The target is an LXG domain-containing protein from Staphylococcus aureus.

Target sequence: MSQTMNSNYDALEKAITQFINDDALKGKAYTSAKQFFSTVLIPLSTSMKTLSDLTKQACDNFVSRYTSEVEHIFKRIRA

Starting minibinder sequence: MSLAEAFKKFLKPIEKNFDRFPKILDDAVKKPLKNLKGDKKAKKYVKKIAKPLEKLKKDHKSQWKEMYDEIE

All structures and binding effects described here were computed, not measured.

Trial 1 combined the binder substitutions A28S and P52N. A28, in the first helix, had rested on the target's F36, and P52, in the second, on its A11 and L12. The pair underperformed in silico. No reliable binding pose emerged. Both substitutions put polar groups against nonpolar surface, a plausible cost, but their effects could not be separated.

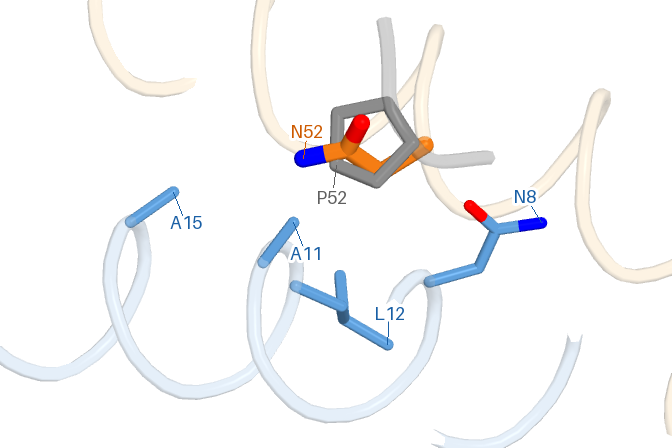
P52N is shown near the target's N8, A11, L12 and A15, with the old side chain gray, the new one orange and target residues blue. In every panel, a dashed line is a polar contact in that particular model; some don't hold up in repeat predictions, and the text doesn't count them.

Trial 2 made M67L in the second helix, where methionine had touched the target's C59. Predicted binding was about the same. Leucine kept that contact, suggesting that either hydrophobic side chain served, and the starting design remained the baseline.

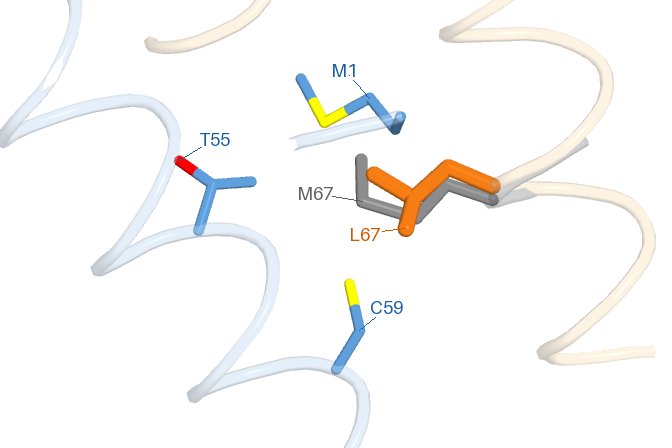
M67L is shown with the target's M1, T55 and C59.

In trial 3, F18L replaced a first-helix ring lying against the target's M48, L51 and S52. The modelled interface held steady. Leucine lost S52 but still covered M48 and L51, so hydrophobic bulk probably mattered more than aromaticity. The baseline stood.

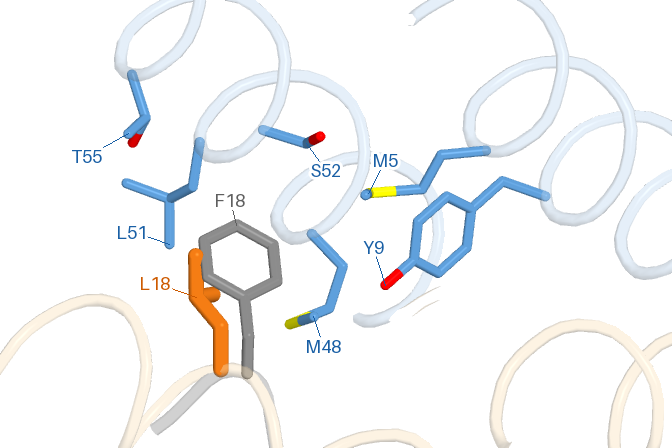
F18L is shown with the target's M48, L51, S52 and T55.

Trial 4 paired A4M with E70L. Binder A4 had touched the target's F62, while E70 sat near its like-charged D60. The variant matched the baseline in silico and was not kept. Methionine reached the target's Y66 as well as F62, and leucine grazed its D60 and V63. Added packing and the removal of a possible repulsion brought no net gain.

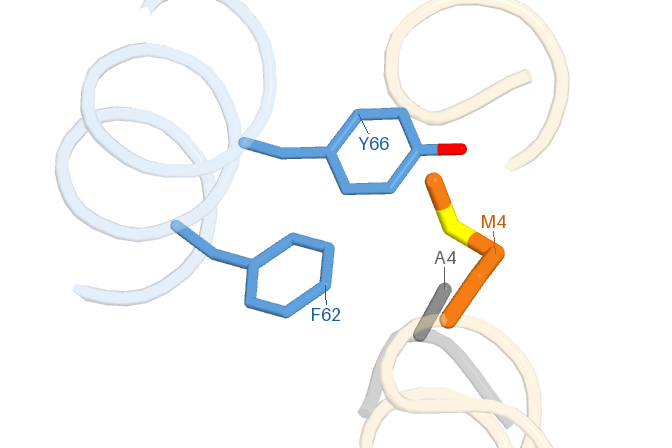
A4M is shown beside the target's F62 and Y66.

Trial 5 introduced W64R, replacing a second-helix tryptophan that had leaned on the target's T55. Predicted binding hardly moved, leaving the baseline in place. Arginine found no lasting partner, and other contacts shifted, so the tryptophan's packing appeared dispensable.

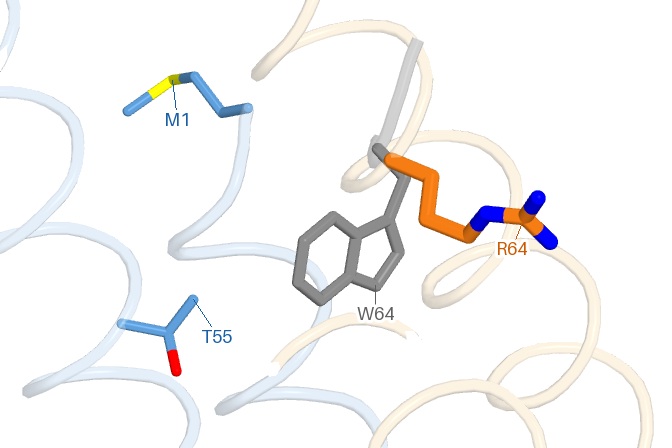
W64R is shown with the target's M1 and T55.

Trial 6 tested A42L near the start of the second helix, where alanine had met the target's Y30. The modelled interface neither improved nor deteriorated. Leucine touched the target's F19 instead, apparently trading one aromatic neighbor for another, and was not retained.

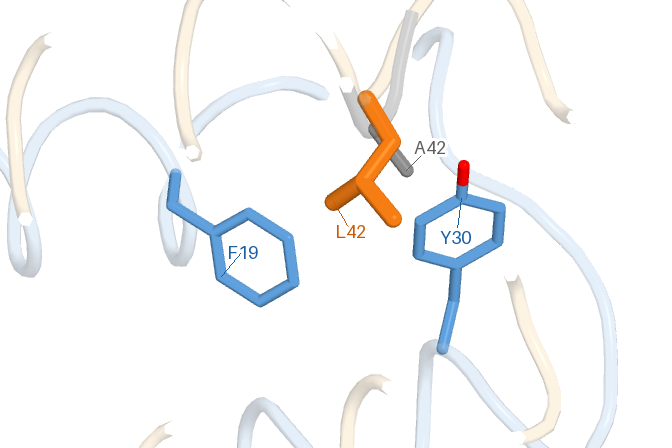
A42L is shown with the target's F19 and Y30.

Trial 7 combined L3A and Y45K. Binder L3 had contacted the target's F62. Y45, in the second helix, had nestled among the target's Q18, F19, D22 and L25 and hydrogen-bonded to D22. Together the substitutions were predicted to weaken binding. The complex could not be modelled with confidence. Losing nonpolar surface at both sites was a possible cause, though neither substitution was isolated.

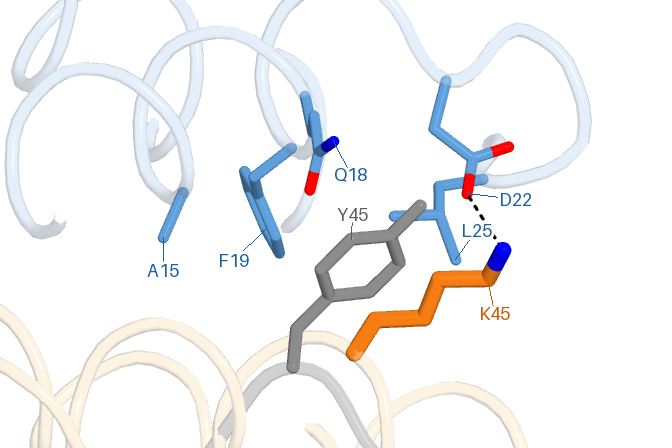
Y45K is shown among the target's A15, Q18, F19, D22 and L25.

In trial 8, D59G removed a second-helix aspartate that had hydrogen-bonded to the target's N8. This design outperformed the baseline in silico and replaced it. Glycine made no steady contact, but binder M67 and E70 now met the target's K56, E70 through a salt bridge, and binder I71 reached its C59. Stripping water from a carboxylate is costly, and the hydrogen bond may not have repaid that cost.

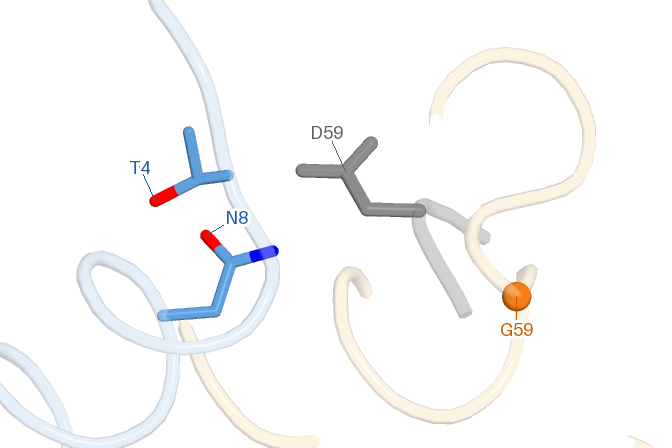
D59G is shown beside the target's T4 and N8.

Trial 9 brought together F10Y and K41R. Binder F10, in the first helix, had no consistent target contact. K41, in the second, had touched the target's L25 and hydrogen-bonded to the backbone of its A24. Predicted binding was essentially unchanged, and neither substitution was kept. Arginine reproduced lysine's contacts and tyrosine stayed unengaged, as might be expected of conservative swaps.

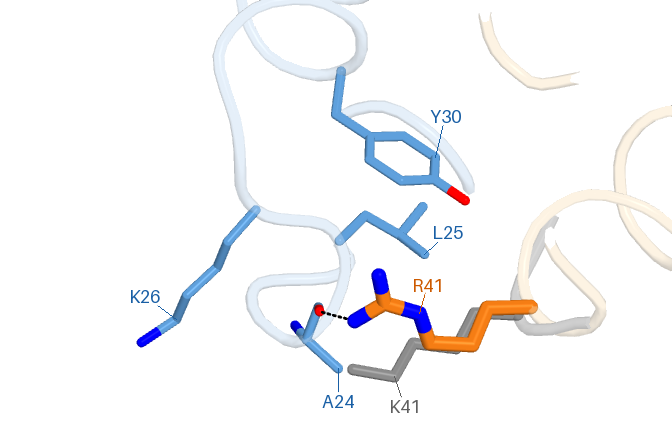
K41R is shown with the target's A24, L25, K26 and Y30.

Trial 10 paired Y45K with K55E. Binder Y45 had occupied its site around the target's F19 and D22, and K55 had lain against the target's N8. The modelled interface deteriorated sharply. K45 formed a salt bridge with D22 and still touched F19, but lost the target's Q18 and L25, while E55 only brushed N8. Binder K48 also lost its hydrogen bond to Q18. A charge pair may have been poor compensation for the ring's broad packing, although K55E could have contributed.

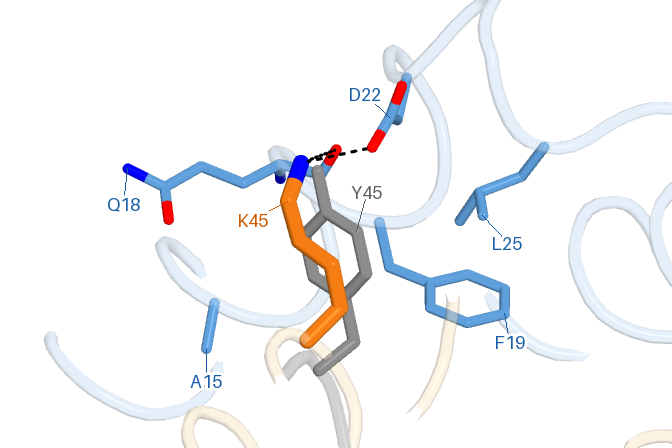
Y45K is shown with the target's Q18, F19, D22 and L25.

Trial 11 made G59L and I71V in the second helix. G59 had lacked a stable partner, and I71 had rested on the target's C59 and F62. The combination was predicted to strengthen binding and became the baseline. L59 packed against the target's T4 and M5, while V71 merely skimmed its V63. The binder's N-terminal end also shifted: its A6 met the target's F62, and its M1 made a backbone hydrogen bond to the target's Y66. Leucine plausibly added nonpolar contact without restoring aspartate's charge, and it favors helices more than glycine does, but the credit belonged to the pair.

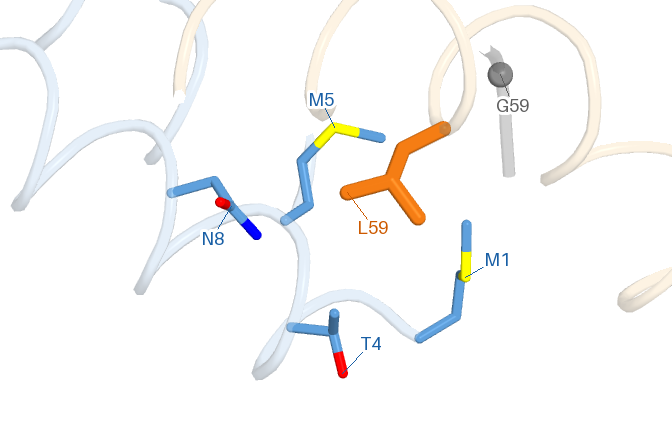
G59L is shown with the target's M1, T4, M5 and N8.

Trial 12 combined F10I and K55S. In the new baseline, binder F10 lay across the target's A58, C59 and F62, and K55 still met its N8. The variant underperformed by a wide margin in silico. Isoleucine held no steady contact, serine scarcely reached N8, and the recent contacts of binder M1 and A6 disappeared. Either smaller side chain may have fallen short of its partners.

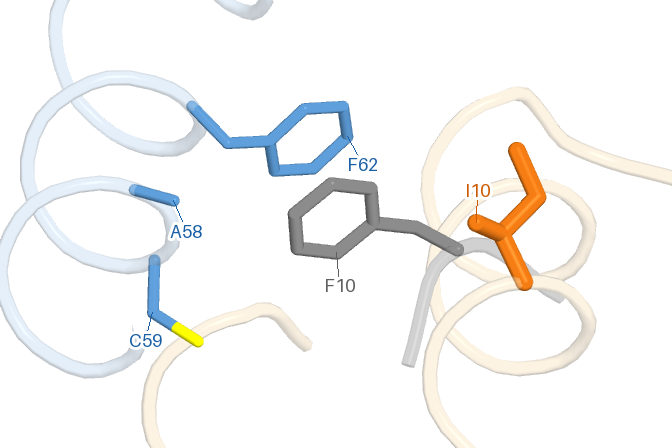
F10I is shown against the target's A58, C59 and F62.

Trial 13 made F10Y and I14R in the first helix. F10 had covered the target's A58, C59 and F62, whereas I14 had only grazed its T55. Predicted binding weakened greatly. Tyrosine retained only F62, and arginine found no regular partner. F10Y had been tolerated in trial 9, but position 10 was not then engaged, so either substitution might have been responsible here.

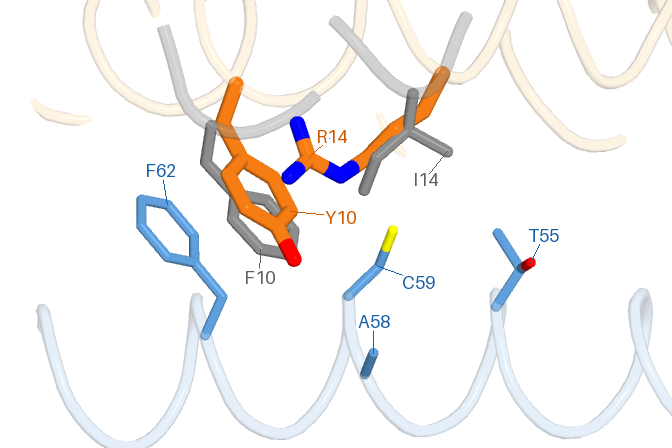
F10Y and I14R are shown with the target's T55, A58, C59 and F62.

Trial 14 applied I14R alone, again replacing the isoleucine at the edge of the target's T55. The modelled interface deteriorated severely. Arginine remained unpartnered, and binder F21 and L56 lost the target's L51 and L12, respectively. I14R was therefore enough to account for a large loss in trial 13. Isoleucine's faint contact did not explain this, though a charge may have disturbed the surrounding hydrophobic packing.

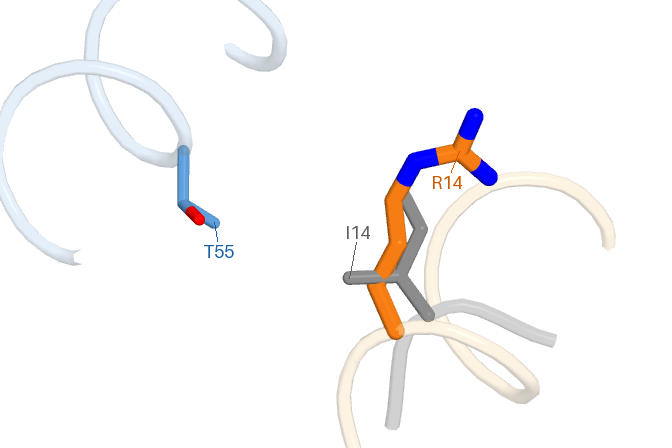
I14R is shown beside the target's T55.

Trial 15 joined Y45K to V46L. Binder Y45 had spanned the target's Q18, F19, D22 and L25, while V46 had no steady contact. This pair strongly underperformed in silico. L46 reached the target's F19 and F37, and K45 formed a salt bridge with D22 but lost Q18 and F19. Every design carrying Y45K had now fared worse, each with a different companion substitution, implicating the loss of tyrosine without isolating it.

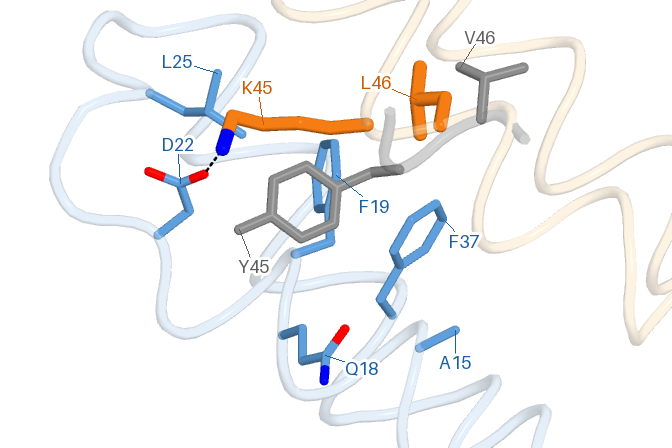
Y45K and V46L are shown with the target's Q18, F19, D22, L25 and F37.

In trial 16, E66K reversed the charge of a second-helix residue touching the target's M1. It was predicted to weaken binding substantially. Lysine kept that contact, so local packing offered little explanation. Glutamate's negative charge may have suited the target's nearby N-terminus or helped stabilize the binder's own helix.

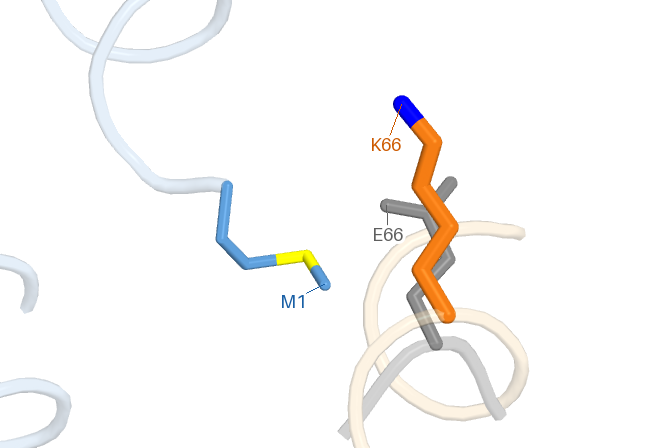
E66K is shown next to the target's M1.

Trial 17 paired P52F with E66Q. Binder P52 had sat against the target's A11 and L12, and E66 against its M1. The modelled interface deteriorated markedly. Phenylalanine added the target's A15, but binder I49 lost that same residue, and glutamine let go of M1. The ring may have crowded its neighbor, or the missing negative charge may have mattered, consistent with E66K.

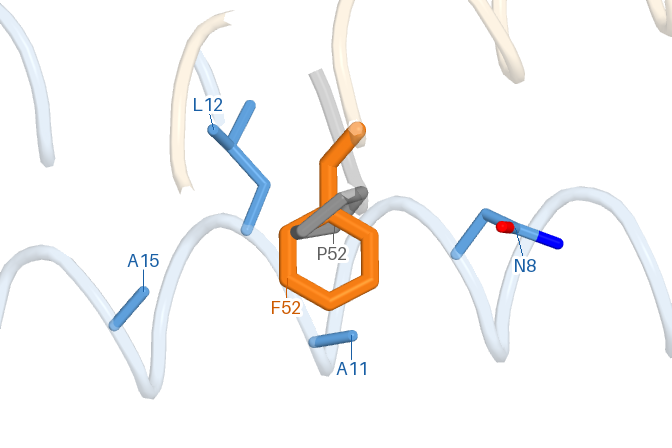
P52F is shown with the target's N8, A11, L12 and A15.

The best design came from trial 11. It carried D59L, reached by way of glycine, and I71V, and it far outperformed the starting design in silico, with a confidently modelled interface.

Final binder sequence: MSLAEAFKKFLKPIEKNFDRFPKILDDAVKKPLKNLKGDKKAKKYVKKIAKPLEKLKKLHKSQWKEMYDEVE

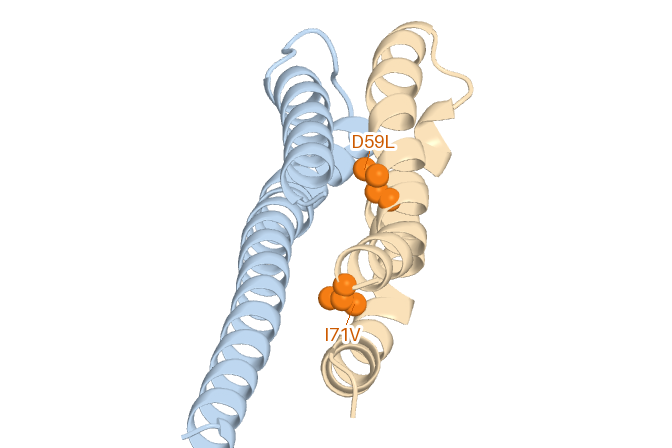
The final complex is shown with the target pale blue, the binder pale orange and side chains that differ from the start as orange spheres.

For this target, the predictions favor a broad hydrophobic face spread over both binder helices. In the final model, binder F7 and F10 covered the target's C59 and F62, F18 and F21 covered its M48 and L51, and P32, L33 and L36 met the aromatic patch containing its F19, Y30, F36 and F37. Binder I49 and L56 followed the target's first helix, while D39, K48 and H60 hydrogen-bonded to its Y30, Q18 and Y9, respectively. Most of these positions were never varied, so their roles rest on modelled contacts alone.

Among the binder positions tested, the predictions favor an uncharged residue at 59, with leucine in the best design, along with isoleucine at 14 and glutamate at 66. Paired substitutions lend more tentative support to tyrosine at 45, phenylalanine at 10, proline at 52 and lysine at 55. Positions 18, 42, 64 and 67 tolerated the replacements tried. The predictions argue against arginine at 14, lysine at 66 and trading the ring at 45 for a salt bridge, and they caution that an extra contact alone need not improve a design.